A minibinder against bacterial 7,8-dihydroneopterin aldolase

The surface that the binder covered on 7,8-dihydroneopterin aldolase, an enzyme of bacterial folate synthesis, was made up of a short helix, neighbouring strands and exposed loops. The binder, a helical protein of 92 residues, met it with its second and third helices and the loop preceding them. Nothing here was measured in the laboratory; all structures and binding effects were computational predictions.

Target sequence: MDRIIIEDLQVYAYHGVAQEERTIGQMFFVSLRIGSNLERAAASDDVNDTLNYADLCNDVQTVMQSGKCNLIEAAAMNIIQHLFRKYSDIAEISITLKKPWAPMGHHLKYAAVELERKRGDKDEW

Starting binder sequence: SNEERRVAKAFLPVLRAAQEKLVKEGKISKRYARDTFGNYRRAAADPSMRGVVFRAGVPPLQNIMKLLDKKSKEYKQAKKQVKAIQRQIAKQ

Co-folded model of the target and the binder:
């Protein structure tokens, strides 16, 4: 299946359990792999026939900044749900949400979740 | 750019001073301050992450400033650093 890819979009947000995370915030990295048929856009060369990368980035930022989840699993699912609801042409979404600078007390590059959902899964969007 | 690097170099000392002040005042924990400073320091040393750390410095300093006494040197230094970073971003 054809895919649109957004890799490591930087979003500053306030998700986390620690009060400092919820008040001071931190940077998150969001990657999307969006399954959609791109044949029409490839044939027409018309920006209106594809998923607009800038709009997708803005949607991710809006959803990430609209609240304070305790878990990045919940924050990632909120993004998936929003995109399925807004864009009827999306068939599949894979998201990676990274939390690289969280105060975890261990030396690691990042903690992250990866979620994958198809339109019409029984958790319906 | 050399100017962008000079501004980025100032971020870590400014962050450290502000966090130490807030730890002394009991507004953030020592563990939070140590872990987050270490993360920023390691990221700043990584060539692939320096640009990200530079741009990522504005929101945490702005939020830390809300916790600092506006008359303190730490507040004034953070405010100056935020303005310096914002000027560099505007030149992009």
């Amino acid at each position: 299946m054809d895919r649109i890819i957004i890799e490591d979009l930087q979003v500053y947000a306030y998700h986390g359990v620690a009060q400092e995370e919820r008040t001071i915030g931190q940077m998150f990295f969001v990657s999307l792999r969006i399954g959609s048929n791109l044949e029409r856009a490839a044939a027409s060369d018309d920006v209106n026939d594809t998923l607009n990368y800038a709009d997708l980035c803005n949607d991710v930022q809006t959803v990430m900044q609209s609240g304070k989840c305790n878990l990045i699993e919940a924050a990632a699912m909120n993004i998936i749900q929003h995109l399925f609801r807004k864009y009827s042409d999306i068939a599949e979404i894979s998201i990676t949400l990274k939390k690289p600078w969280a105060p975890m007390g261990h030396h690691l590059k990042y903690a992250a979740v990866e979620l994958e959902r198809k339109r019409g899964d029984k958790d319906e969007w | 750019s050399n100017e962008e690097r000079r501004v980025a170099k100032a971020f870590l000392p400014v962050l450290r001073a502000a966090q130490e002040k807030l730890v002394k005042e009991g507004k953030i924990s020592k563990r939070y301050a140590r872990d987050t400073f270490g993360n920023y320091r390691r990221a700043a040393a990584d060539p692939s992450m320096r640009g990200v750390v530079f741009r990522a410095g504005v929101p945490p300093l702005q939020n830390i400033m809300k916790l600092l006494d506006k008359k303190s040197k730490e507040y004034k230094q953070a405010k100056k650093q935020v303005k310096a970073i914002q000027r560099q971003i505007a030149k992009q």

At the outset, the binder's loop lay by Glu20 of the target's short helix. Its second helix followed the target loop from Trp101 to His107, while its third reached from target Trp101 across Tyr12 to Tyr14 and Ile24. A script chose the mutations, all in the binder, and each mutant was made from and compared with the best design so far.

1. R31G and D35T altered the second helix. Arg31 had grazed target Pro103, while Asp35 had rested on that proline and hydrogen-bonded to the backbone of target Gly105. Predicted affinity went down. Gly31 made no lasting contact, and Thr35 only brushed target Ala102. The lost contacts may have been responsible, although glycine and threonine are also poor helix formers.

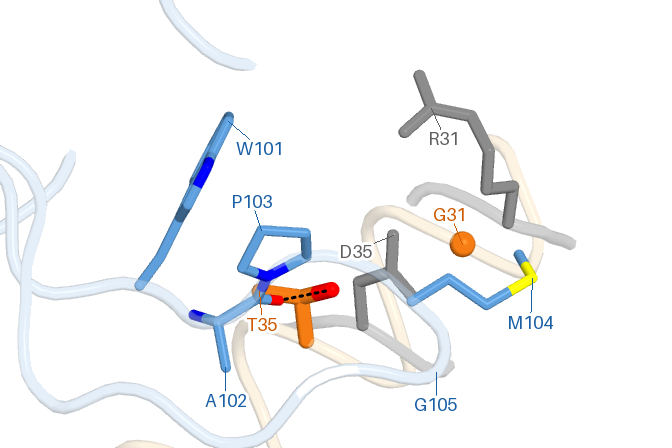
R31G and D35T beside target residues Trp101 to Gly105, with old side chains in gray, new ones in orange and the target in blue. In every panel, a dashed line is a polar contact in that particular model; a bond that most other predictions lack is treated as absent in the text.

2. V53I and P60A lay in the third helix, where Val53 had leaned on target Trp101 and Pro60 on target Tyr12. Under these mutations, predicted binding was far better, and the mutant became the best design so far. The new side chains made only light contact, Ile53 with target Trp101 and Ala60 with target Tyr12 and Ile24. Nearby, however, binder Ala56 gained contact with target Tyr12 and Met27, and binder Arg55 formed a hydrogen bond to target Gln10, although the second helix gave up some contact with target Ala102 and Pro103. Removing a proline may have let the third helix settle against the strands, but neither mutation was tested alone.

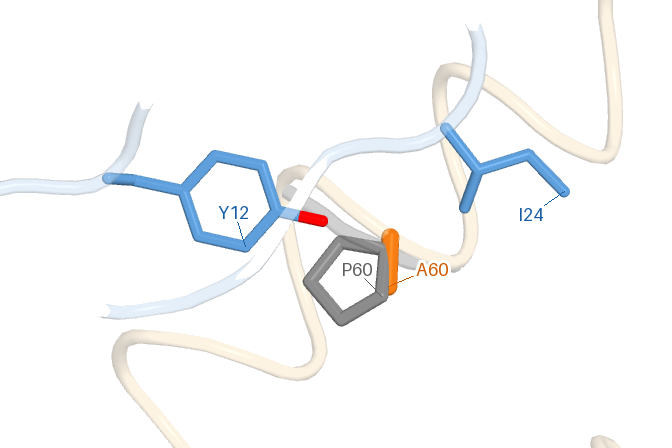
P60A with target Tyr12 and Ile24.

3. I28R and I53M replaced a loop residue that had lain against target Glu20 and a helix residue at the edge of target Trp101. The binder's modelled hold on the target was weaker. Arg28 only skimmed target Glu20 and Ile24, forming no salt bridge despite its charge, and Met53 remained marginal. Binder Tyr32 lost target Ile24 and binder Met49 lost target Trp101, which suggested looser packing at both ends of the site.

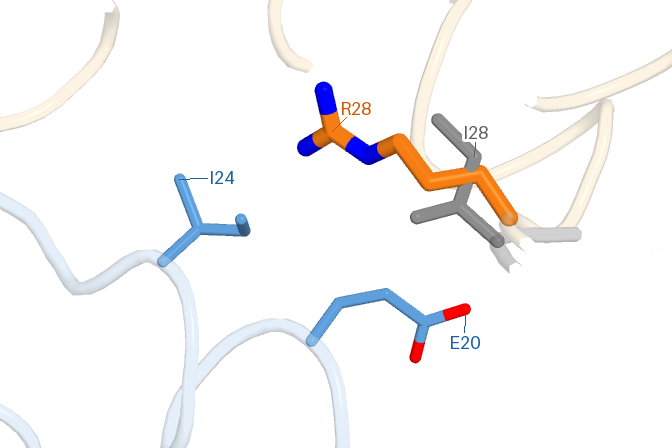
I28R with target Glu20 and Ile24.

4. Y32F, R42E and A43E all fell in the second helix. Tyr32 had spanned target Glu20, Ile24 and Pro103, Arg42 had brushed target His107, and Ala43 had sat against target Trp101. According to the model, the set probably lowered affinity sharply. Phe32 kept target Glu20 and Ile24 but not Pro103, and neither glutamate engaged the target. Binder Asn39 lost its hydrogen bond to the backbone of target Trp101, and binder Met49 and Val52 lost their contact with that residue. A carboxylate in place of the small Ala43, beside an aromatic ring, was a plausible cause.

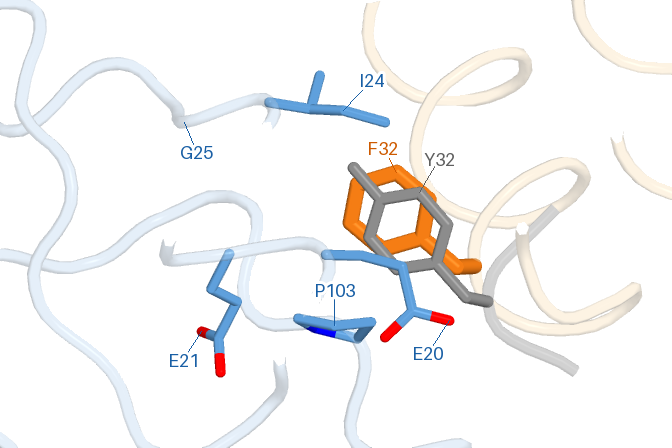
Y32F with target Glu20, Ile24 and Pro103.

5. S29P and A60V changed a loop serine that had hydrogen-bonded to target Glu20 through both backbone and side chain, and an alanine lightly touching target Tyr12 and Ile24. Carrying them, the binder was expected to bind about as well as the best design so far, which was retained. Pro29, unable to donate a hydrogen bond, simply rested against target Glu20, and Val60 met target Tyr12. Small gains elsewhere along the target's Trp101 loop may have offset the lost bonds.

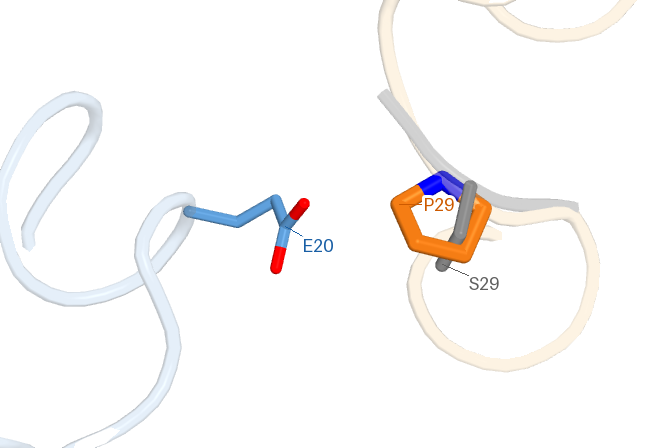
S29P with target Glu20.

6. Y32F was paired with N63R. Tyr32 had bridged the target's short helix and Pro103, while Asn63, in the third helix, had lain on target Ile24 and hydrogen-bonded to its backbone and to target Tyr14. Computed affinity fell. Phe32 again lacked the proline contact. Arg63 lay along target Tyr14 and Ile24 and bonded to the backbone of target Thr23, but it lost the asparagine's hydrogen bonds and approached the positive charge of target Lys68. A long cationic side chain seemed ill suited to this compact polar site.

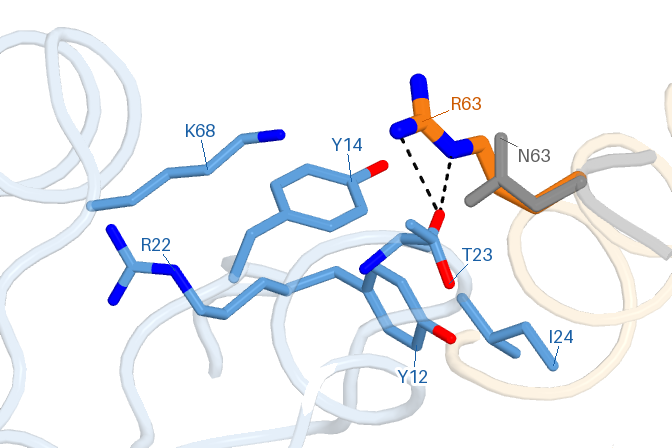
N63R with target Tyr14, Thr23, Ile24 and Lys68.

7. I28V, R55P and N63L replaced the isoleucine beside target Glu20, the arginine bonded to target Gln10, and the asparagine bonded to target Tyr14 and Ile24. With these mutations, predicted binding was far worse. The mutant could not be placed reliably on the target, so its contacts were unknown. On general grounds, proline could have distorted the third helix, and leucine could not have supplied the asparagine's hydrogen bonds.

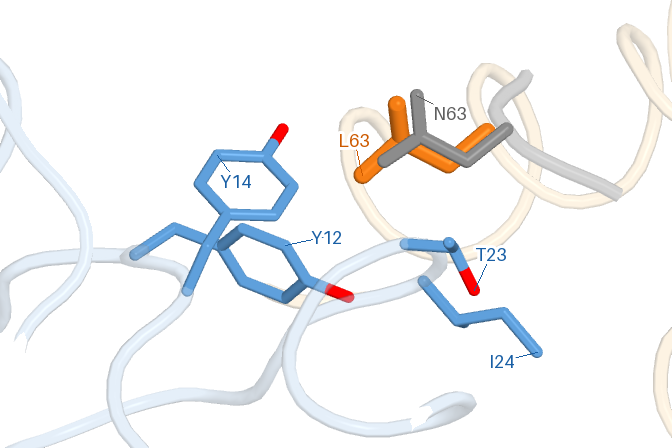
N63L with target Tyr12, Tyr14, Thr23 and Ile24.

8. S29N, Y32I and A43L changed the serine bonded to target Glu20, the tyrosine spanning target Glu20, Ile24 and Pro103, and the alanine against target Trp101. The modelled hold of this mutant was much weaker, and its position on the target was uncertain. Isoleucine may have lacked the reach of an aromatic ring, and leucine may have crowded the tryptophan, but the effects could not be separated.

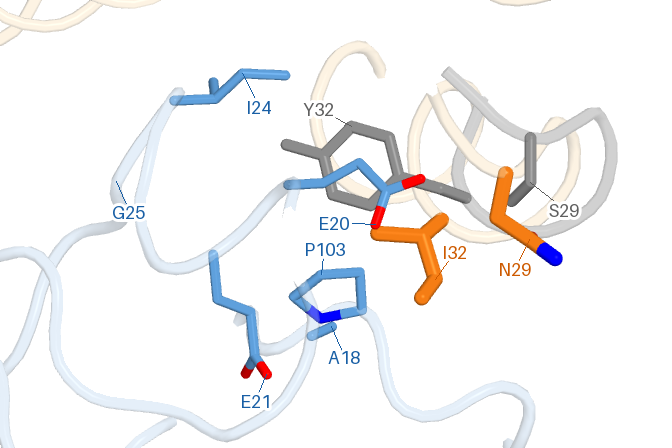
Y32I and S29N with target Glu20, Glu21, Ile24 and Pro103.

9. N39S, A56I and I64V affected both contacting helices. Asn39 had touched target Trp101 and bonded to its backbone, Ala56 had nestled among target Tyr12, Met27 and Trp101, and Ile64 had met target Ile24. The model indicated a large drop in affinity and gave no dependable arrangement of the complex. Isoleucine was perhaps too bulky for the space around position 56, while the shorter serine and valine may have fallen short of their partners.

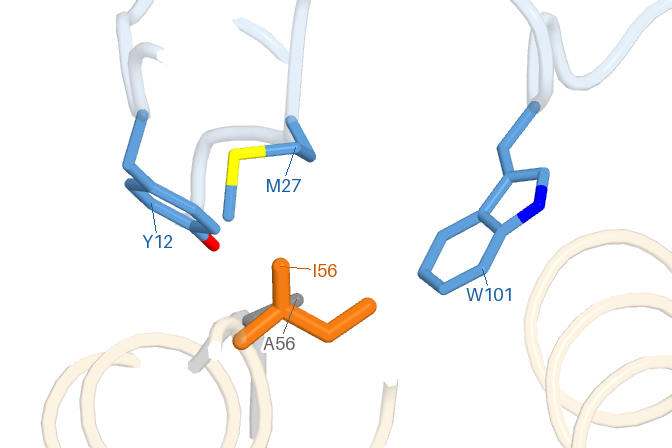
A56I, laid onto the earlier design's pose, with target Tyr12, Met27 and Trp101.

10. I28V and Y32L shortened two side chains that had lain against target Glu20, the tyrosine also reaching target Ile24 and Pro103. The mutant was predicted to be a much weaker binder than the best design so far. Val28 made only glancing contact with target Glu20 and Ile24, Leu32 retained Glu20 alone, and binder Asp35 came away from target Pro103. The smaller residues apparently could not fill the space between the target's helix and loop.

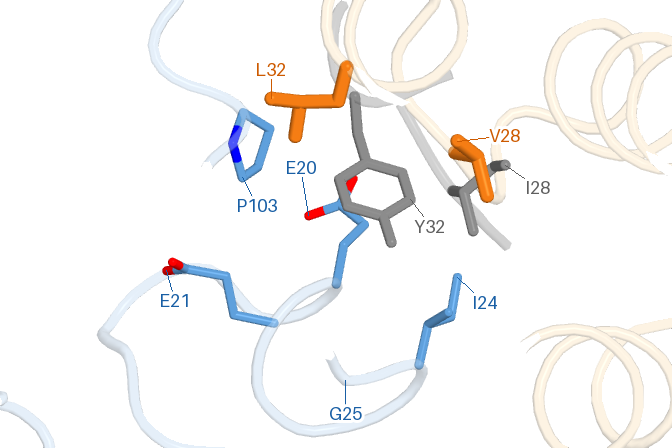
Y32L and I28V with target Glu20, Ile24 and Pro103.

11. S29Y, M49F and A60M enlarged residues that had, respectively, bonded to target Glu20, touched target Trp101, and brushed target Tyr12 and Ile24. Predicted affinity stayed about level, and the mutations were not kept. Tyr29 preserved the backbone hydrogen bond, which needs no particular side chain. Phe49 left the interface and Met60 stayed peripheral, while binder Ile53 closed on target Trp101, perhaps compensating for Met49.

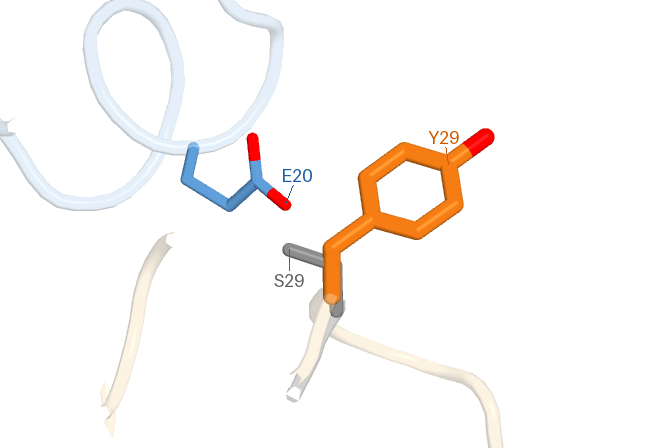
S29Y with target Glu20.

12. I28F and I64L exchanged the isoleucines adjoining target Glu20 and Ile24, respectively. Under these mutations, computed binding was essentially unaffected, and the best design so far stood. Leu64 kept its contact, and Phe28 reached both target residues, but binder Tyr32 lost target Ile24. The new ring seemed to take over a neighbour's contact with little net gain.

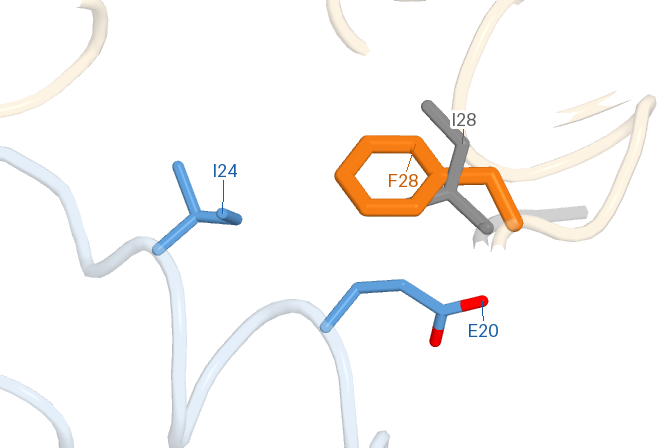
I28F with target Glu20 and Ile24.

13. R55S, A56D and A60K altered the third helix, where Arg55 had bonded to target Gln10, Ala56 had fitted among target Tyr12, Met27 and Trp101, and Ala60 had grazed target Tyr12 and Ile24. The binder's predicted hold was far weaker. Ser55 still bonded to target Gln10, and Asp56 and Lys60 found the backbone of target Met27 and Gly25, respectively. Yet Asp56, along with binder Tyr40 and Ala43, was no longer in contact with target Trp101. The new hydrogen bonds probably did not repay that loss and the cost of bringing charges onto a largely nonpolar patch.

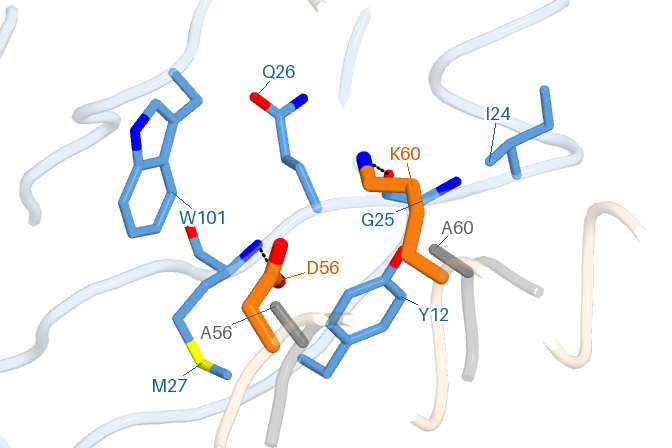
A56D and A60K with target Tyr12, Ile24, Gly25, Met27 and Trp101.

14. Y32F, I53V and Q86E changed the tyrosine spanning target Glu20, Ile24 and Pro103, the isoleucine bordering target Trp101, and a fourth-helix glutamine outside the interface. In the model, they left affinity about the same, and they were not carried forward. Phe32 once more missed target Pro103, and neither Val53 nor Glu86 engaged the target. The tyrosine hydroxyl thus appeared dispensable, pointing to the accompanying mutations in mutants 4 and 6. Tolerance of the return to Val53 also hinted that P60A had mattered more in mutant 2.

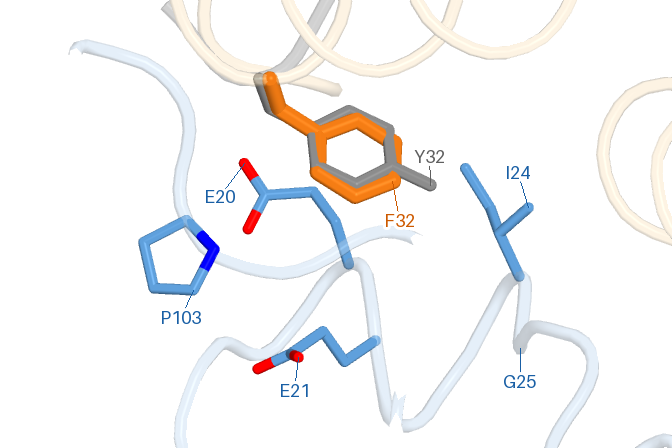
Y32F with target Glu20, Ile24 and Pro103.

15. A8L and V23A changed first-helix residues with no lasting target contact, while D35L replaced the aspartate that had touched target Pro103 and bonded to the backbone of target Gly105. Carrying all three, the binder was predicted to bind more strongly, and it became the best design so far. Leu8 and Ala23 stayed clear of the target, whereas Leu35 lay against both Pro103 and Gly105. Leucine plausibly covered this nonpolar stretch at less cost in desolvation than aspartate, and with more reach than the threonine of mutant 1. An indirect contribution from the first helix could not be excluded.

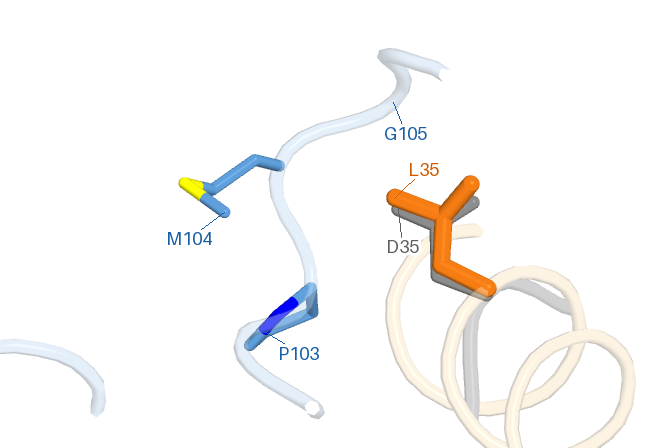
D35L with target Pro103, Met104 and Gly105.

16. I28F and A43L enlarged the residues facing target Glu20 and Trp101, respectively. Computed affinity dropped steeply, and the binder moved on the target. Phe28 touched target Glu20, Thr23 and Ile24, while Leu43 lay against target Tyr12 and Met27 instead of Trp101. Binder Leu35 lost target Gly105, and binder Val52 lost target Phe29. Since I28F had been tolerated in mutant 12, the likelier cause was a leucine too large for its place beside the tryptophan.

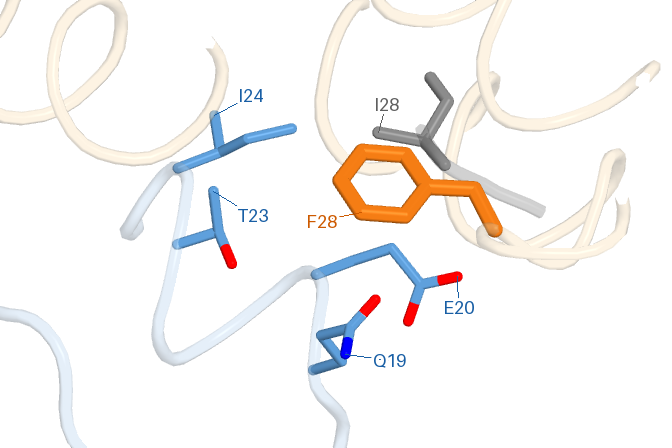
I28F with target Glu20, Thr23 and Ile24.

17. Y40F, R55S and A60W replaced a tyrosine at the margin of target Trp101, the arginine bonded to target Gln10, and the alanine near target Tyr12 and Ile24. With this set, modelled binding was worse. Phe40 pressed on target Trp101, Ser55 kept the hydrogen bond, and Trp60 lay on target Tyr12. Despite some gains elsewhere, binder Ala56 lost target Tyr12, Val52 lost target Trp101, and Arg31 lost a bond to the backbone of target Met104. Tryptophan may have propped the helix away in a manner that valine and flexible methionine had not.

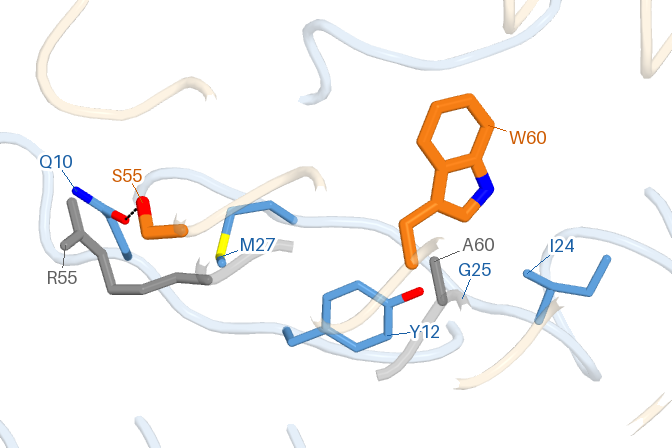
R55S and A60W with target Gln10, Tyr12, Ile24 and Met27.

18. Y40F was combined with N63R, changing the tyrosine that skirted target Trp101 and the asparagine that both touched and bonded to target Tyr14 and Ile24. The predicted hold was much weaker, with no trustworthy placement of the binder. Loss of the asparagine's hydrogen bonds would fit mutants 6 and 7, although Y40F may have contributed.

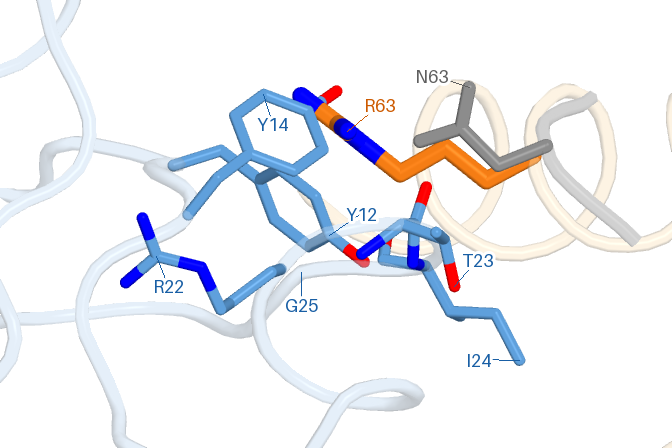
N63R, laid onto the earlier design's pose, with target Tyr14, Thr23 and Ile24.

19. R5E and R50I replaced arginines in the first and third helices, neither of which had engaged the target. According to the model, affinity was probably little altered, and the mutations were not adopted. The new residues also stayed off the target, consistent with positions that mattered little to recognition.

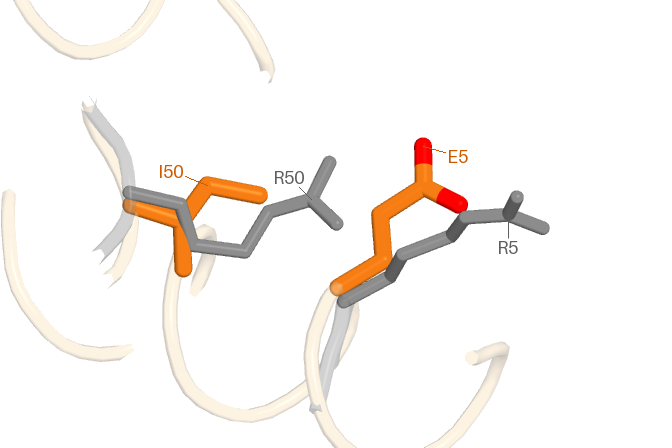
R5E and R50I, with no target residue close enough to be drawn.

The best design overall was mutant 15, which combined V53I and P60A with A8L, V23A and D35L. It was predicted to bind far better than the starting design, and its interface was modelled with confidence.

Final binder sequence: SNEERRVLKAFLPVLRAAQEKLAKEGKISKRYARLTFGNYRRAAADPSMRGVIFRAGVPALQNIMKLLDKKSKEYKQAKKQVKAIQRQIAKQ

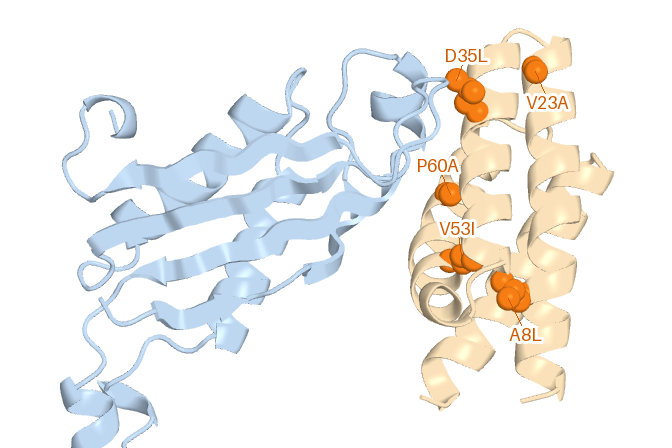
The whole final complex, with the target in pale blue, the binder in pale orange and the side chains that differ from the start as orange spheres.

Because mutations came in groups, the preferences at individual positions remained inferences. The predictions favored a close, mostly nonpolar fit around target Trp101, Tyr12 and Met27, with alanine at binder positions 43 and 56; every mutant placing bulk or charge there fared far worse. They favored a third helix without proline at 55 or 60, and alanine at 60, where valine and methionine seemed tolerable but lysine and tryptophan appeared only in poorer mutants. Toward target Glu20, Ile24 and Pro103, they favored an aromatic ring at binder position 32 and a substantial hydrophobic residue at 28, with leucine at 35 covering target Pro103 and Gly105.

Among polar contacts, the predictions favored keeping binder Asn63 for its hydrogen bonds to target Tyr14 and the Ile24 backbone and, on thinner evidence, binder Asn39 for the Trp101 backbone. Binder position 29 was more permissive. The changes to avoid were those that crowded target Trp101, shrank the aromatic residue at binder position 32, or traded close packing for charged side chains, even when these found new hydrogen bonds.